Changing a nanobody against a DUF4440 domain-containing protein

The target was a DUF4440 domain-containing protein: MSSIILNEQKILDIENQLREAMQKSDVGILDQLLHDDLLFVLSDGEVITKEMDLETHRSGNLVLEEITSSIDSVKQIGENVVVTLSSKIKGKMLEQNFEGNFRYLRVWKMFDGQLKVIAGSCVAI

The starting nanobody, numbered sequentially along its chain, was: QVQLVESGGGLVQPGGSLRLSCAASGFTVYSSVVGWYRQAPGKQRELVARFFGLIPPDYADSVKGRFTISGDNAKNTVYLQMNSLKPEDTAVYYCNAIPEDSDEPGKIVEYWGQGTQVTVSS

All structures and outcomes here were computed rather than measured, so read every effect on binding as a prediction.

When Y30S, L54I, P56L and E100D were made in the starting binder, predicted binding fell sharply. Originally, the binder's Tyr30 in CDR1 lay against target Met52, and Glu100 in CDR3 hydrogen-bonded to target Asn61. In CDR2, Leu54 rested on target Ile48, Met52 and Thr56, and Pro56 on Phe102 and Cys122. The variant could not be placed reliably, and no single change could be blamed. The starting design remained the parent sequence, the best so far and the basis for further changes.

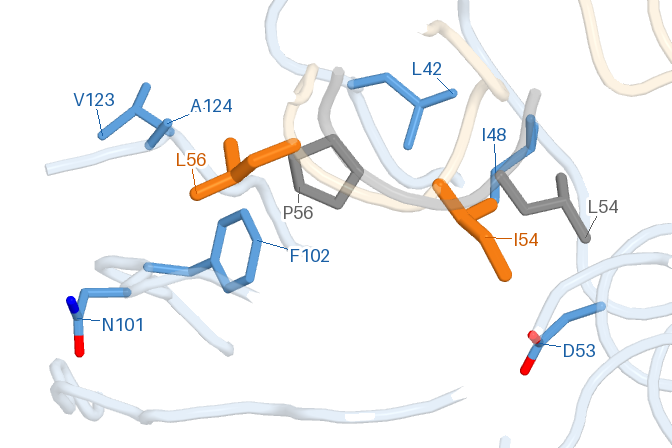
L54I and P56L overlaid on the parent's pose near target Leu42, Ile48 and Phe102, with old side chains gray, new ones orange and target residues blue. Throughout, dashed lines are the polar contacts of just the one model drawn; the text follows the consensus of the predictions, so the two can differ.

Introduced into the parent sequence, P57K was a large setback for predicted binding. Pro57 in CDR2 had only grazed target Ser43, yet with lysine there was no convincing model of the complex. Proline restricts the backbone, so it may have held the neighboring loop residues in shape for binding.

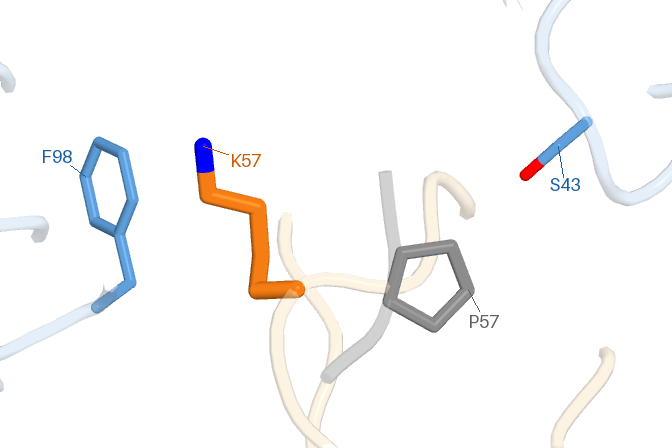
P57K overlaid on the parent's pose, with target Ser43 and Phe98.

In the variant with S32Y, R50L, F52S and L54W, modeled recognition of the target was far poorer. The binder's Ser32 had brushed target Leu94, Arg50 had hydrogen-bonded to the backbone of target Asn97, and Phe52 had nestled against target Met93 and Phe98. No dependable binding arrangement emerged. Losing the aromatic ring or the hydrogen bond could have contributed, as could crowding from tyrosine or tryptophan.

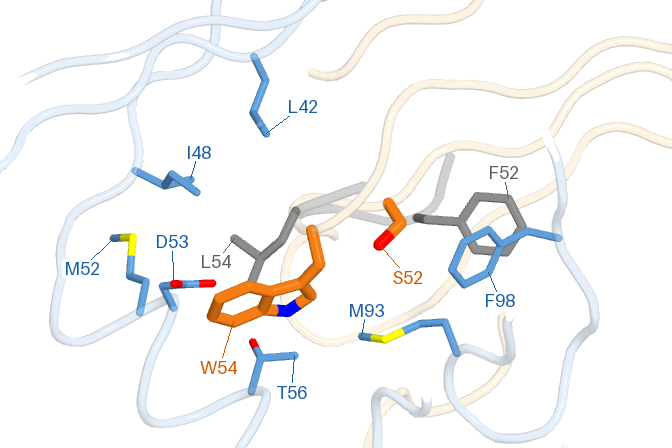
L54W and F52S overlaid on the parent's pose, with target Ile48, Met52, Met93 and Phe98.

For D58E, the computed call was no difference. Asp58 in CDR2 had been at the edge of contact with target Asn97, and the longer glutamate, with the same charge, found no lasting partner. The change was not kept.

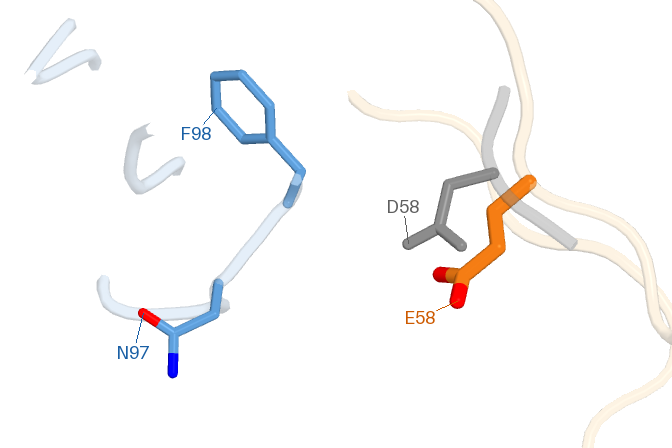
D58E with target Asn97 and Phe98.

Owing to S31A, the complex was predicted to strengthen greatly. This CDR1 residue made only glancing contact with target Met93 and Leu94 before and after, while the binder's Leu54 lost its contact with target Thr56, so the contacts did not explain the gain. Removing a hydroxyl beside hydrophobic side chains may have made the surface easier to bury. This variant became the parent sequence.

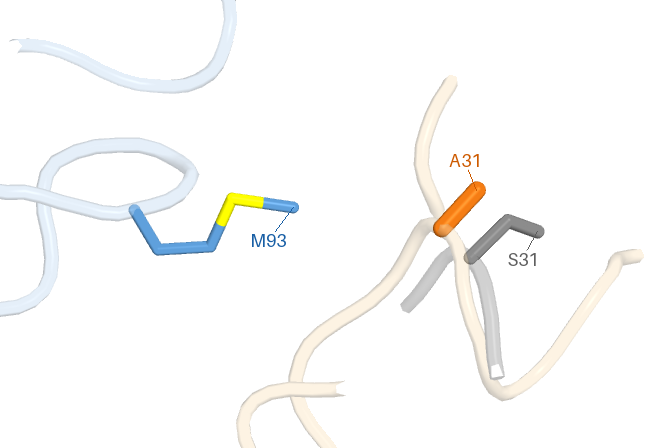
S31A beside target Met93.

When Y30R, S32G, D58E and I108V were made together, predicted binding went up. In the current parent's model, Tyr30 lay against target Leu42 and Glu46 and hydrogen-bonded to Asp44. Arg30 kept the Leu42 contact and formed salt bridges with Asp44 and Glu46. Gly32 stayed loosely beside target Leu94, Glu58 had no stable partner, and Val108 gave up isoleucine's packing on target Glu95.

Elsewhere, the binder's Arg50 moved its hydrogen bond from target Asn97 to Gln96, Leu54 reached target Leu42, and Pro56 reached target Ser43. Placing a positive charge on the acidic patch was a plausible source of the gain, although this variant did not isolate it. All four changes were carried forward.

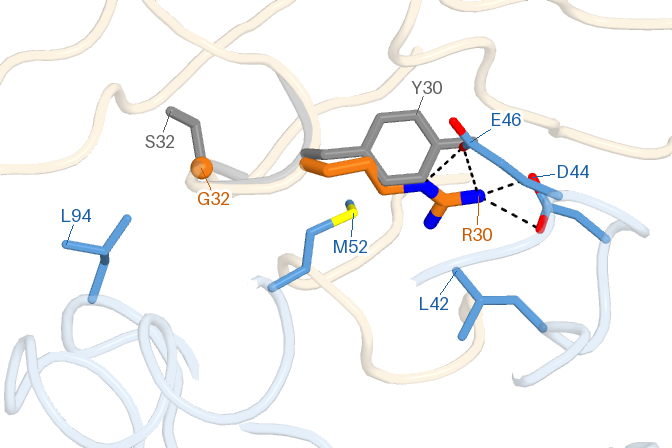
Y30R and S32G with target Leu42, Asp44, Glu46 and Leu94.

Introduced together, R30Y, L54M, E58D and V108I were a major setback for expected binding. Three were reversions, and the return of Tyr30 traded the salt bridges for packing and a hydrogen bond to target Asp44. Met54 kept leucine's partners and added target Thr56, Asp58 skimmed target Asn97, and Ile108 lay against target Leu94 and Glu95. The binder's Pro56 and Ser70 lost contact with target Ser43 and Asp44, respectively. The missing charge pairing probably mattered, though the flexible methionine may also have carried a cost.

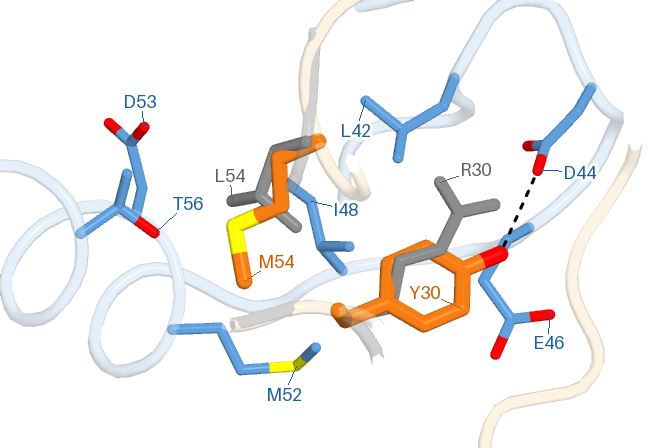
L54M and R30Y with target Asp44, Glu46, Ile48, Met52 and Thr56.

In the P99I variant, predicted recognition of the target was better. Both proline and isoleucine at this CDR3 position only brushed target Leu94, while the binder's Arg30 lost its packing on target Leu42 and Ile98 lost its packing on Leu94. The contacts offered no explanation, but releasing proline's backbone constraint may have let the loop settle more comfortably. P99I joined the parent sequence.

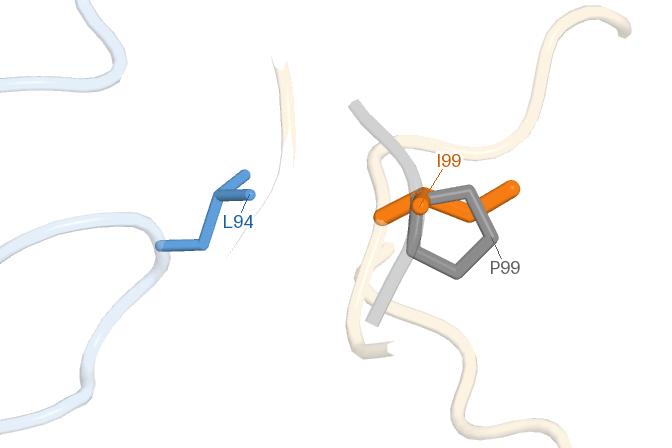
P99I beside target Leu94.

For V108I alone, the predicted verdict was no real difference. Valine in CDR3 had lightly touched target Leu94 and Glu95, and the larger isoleucine packed against both without evident benefit. This suggested that position 108 had mattered little in the earlier combinations. Val108 stayed.

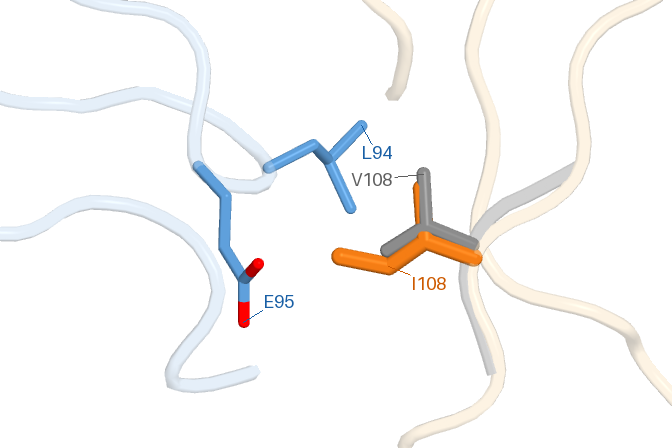
V108I with target Leu94 and Glu95.

With D103Y, the modeled complex stayed about as stable as before. Neither aspartate nor tyrosine at this CDR3 position held a contact with the target, so the added ring apparently had nothing to bind. The parent sequence was unchanged.

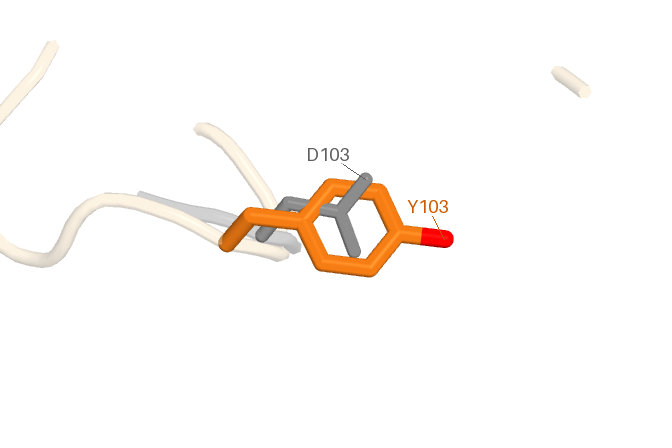
D103Y, with no target residue near enough to draw.

When S102P was made in the binder, predicted binding stayed put. This neighboring CDR3 residue had no persistent target contact in either form. The loop seemed to tolerate proline here without profiting from it, and Ser102 was retained.

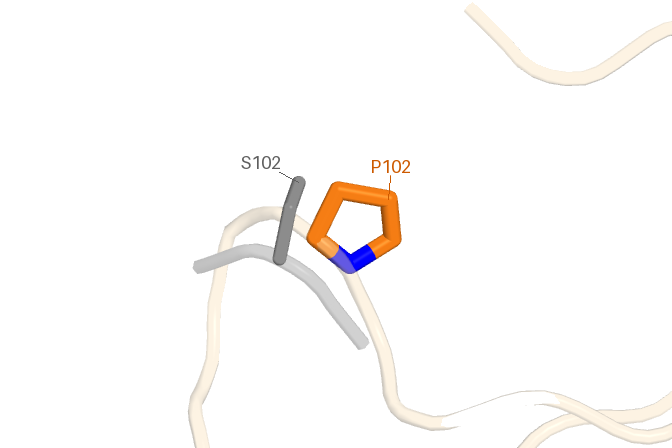
S102P, with no target residue close enough to show.

Introduced into the parent sequence, R30N was a severe setback for computed binding. Arg30 had formed salt bridges with target Asp44 and Glu46 and leaned on Met52, whereas the short, neutral asparagine only grazed Met52. The binder's Asn73 also lost its backbone hydrogen bond to target Glu46, and Pro56 came away from target Ser43. As a lone change, this showed that position 30 mattered in the models, probably through arginine's charge and reach.

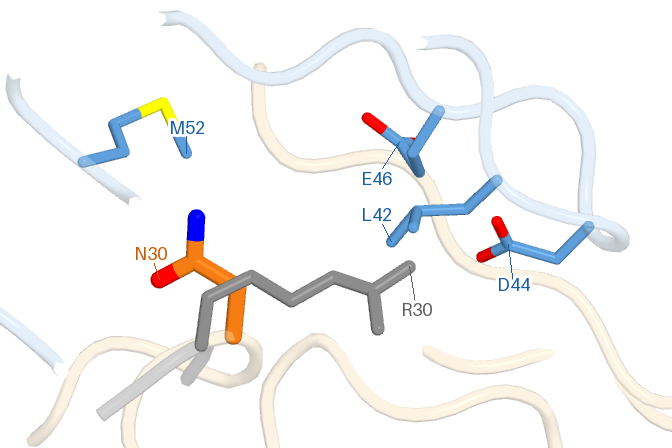
R30N with target Leu42, Asp44, Glu46 and Met52.

In the E100Q variant, recognition of the target was predicted to remain intact. The binder's Glu100 had hydrogen-bonded to target Asn61, while glutamine made only passing contact with Asn61 and Leu94. That bond seemed dispensable, perhaps because water could satisfy the same groups. The parent sequence kept Glu100.

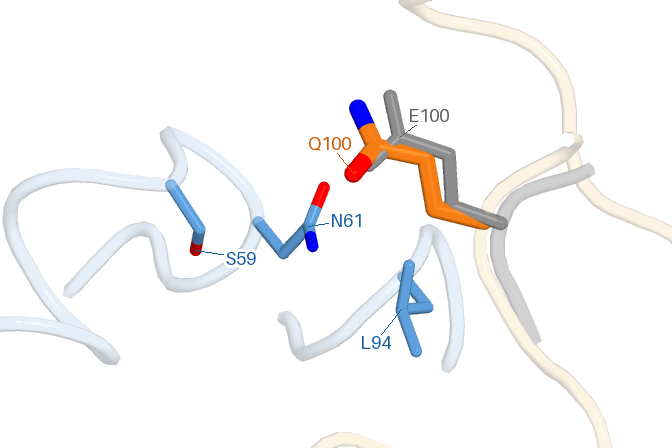
E100Q with target Ser59, Asn61 and Leu94.

For F52L, G53N, I55V and E100D together, the computed call was far worse. Leu52 kept target Met93 and Phe98 but lost phenylalanine's contacts with Gln96 and Asn97. Val55 still met target Phe98 but, unlike isoleucine, fell short of Leu62. Asn53 pressed on target Met93, which glycine had only brushed, and Asp100 preserved the bond to target Asn61.

Some new packing appeared elsewhere, but the binder's Leu54 left target Met52, and framework residues Ser70 and Gly71 lost their hold on target Asp44. Smaller hydrophobic side chains may have unsettled the fit of CDR2, although the changes could not be judged separately.

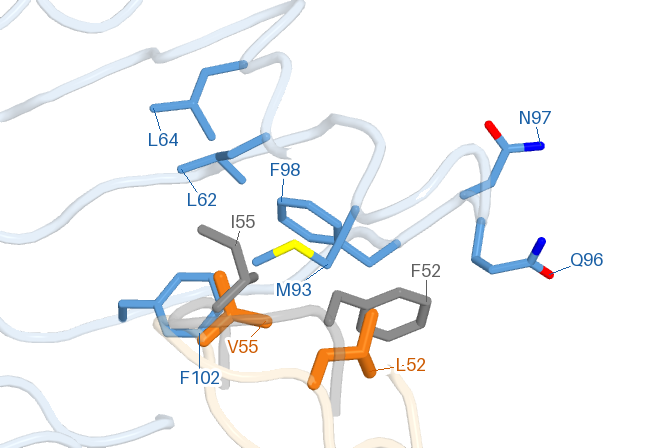
F52L and I55V with target Leu62, Met93, Gln96, Asn97 and Phe98.

Owing to G32P, G53A, I55V and P56A, the complex was expected to weaken greatly. The binder's Gly32 and Gly53 had sat lightly against target Leu94 and Met93, respectively. Ile55 had engaged target Leu62 and Phe98, and Pro56 target Ser43 and Phe102. The variant gave no trustworthy placement, so its contacts were unknown. Replacing glycines could have strained the loops, while trimming positions 55 and 56 removed hydrophobic surface.

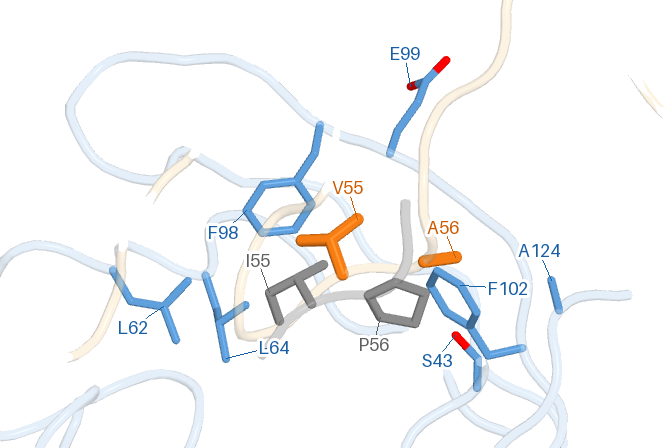
I55V and P56A overlaid on the parent's pose, with target Ser43, Leu62, Phe98 and Phe102.

When F52V was made alone, predicted binding dropped steeply. Valine still reached target Met93 and Phe98, but not Gln96 or Asn97. Nearby, the binder's Leu54 lost target Leu42 and Met52, and Ile55 lost target Leu62. New contacts, including binder Phe51 with target Asp44 and Pro56 with target Cys122, did not compensate. The large ring at position 52 probably both covered its own patch and helped seat the rest of CDR2.

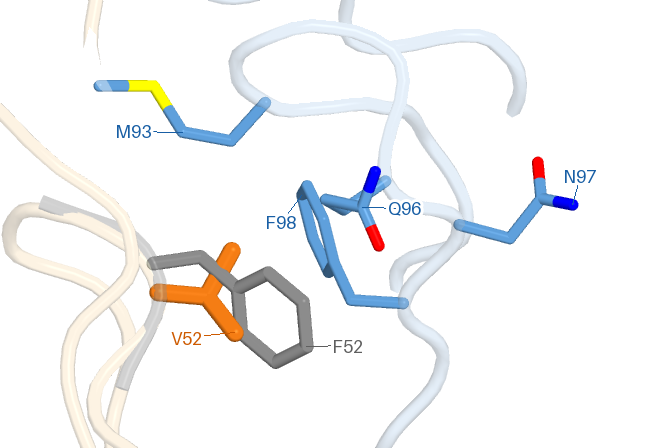
F52V with target Met93, Gln96, Asn97 and Phe98.

The best design overall was the parent sequence established by P99I, carrying Y30R, S31A, S32G, D58E, P99I and I108V. It had a confidently modeled interface and was predicted to bind far better than the starting nanobody.

Its sequence was: QVQLVESGGGLVQPGGSLRLSCAASGFTVRAGVVGWYRQAPGKQRELVARFFGLIPPEYADSVKGRFTISGDNAKNTVYLQMNSLKPEDTAVYYCNAIIEDSDEPGKVVEYWGQGTQVTVSS

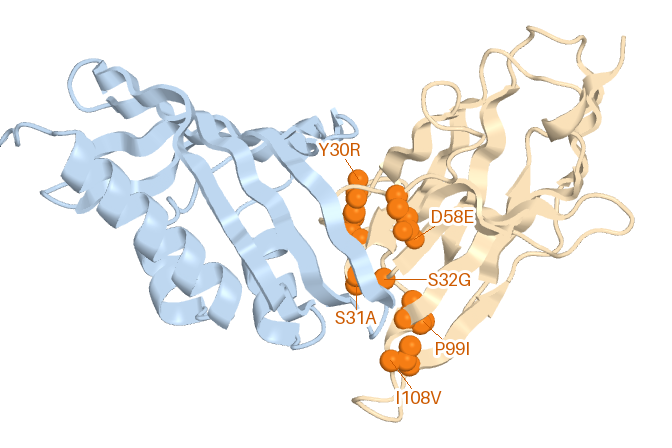
The whole final complex, with the target pale blue, the binder pale orange and the side chains that differ from the start as orange spheres.

Against this target, the predictions favored a hydrophobic CDR2 supported by charge pairing from CDR1. The clearest preferences were a long, positive side chain at binder position 30, facing target Asp44 and Glu46, and an aromatic ring at 52, spanning target Met93, Gln96, Asn97 and Phe98. Beside that ring, Leu54 covered target Leu42, Ile48 and Met52, Ile55 met Leu62 and Phe98, and Pro56 met Ser43 and Phe102, although these binder positions were only changed in combinations. Val33 against target Met93, Leu94 and Gln96, and the framework contacts with target Asp44 and Glu46, were also part of the interface but were never tested directly.

The predictions also favored alanine at binder position 31, proline at 57 and isoleucine at 99, despite their faint target contacts. Single changes at 58, 100, 102, 103 and 108 made little difference. The changes to avoid, by these models, were neutralizing Arg30, shrinking Phe52, putting lysine in place of Pro57, and replacing several CDR2 residues at once.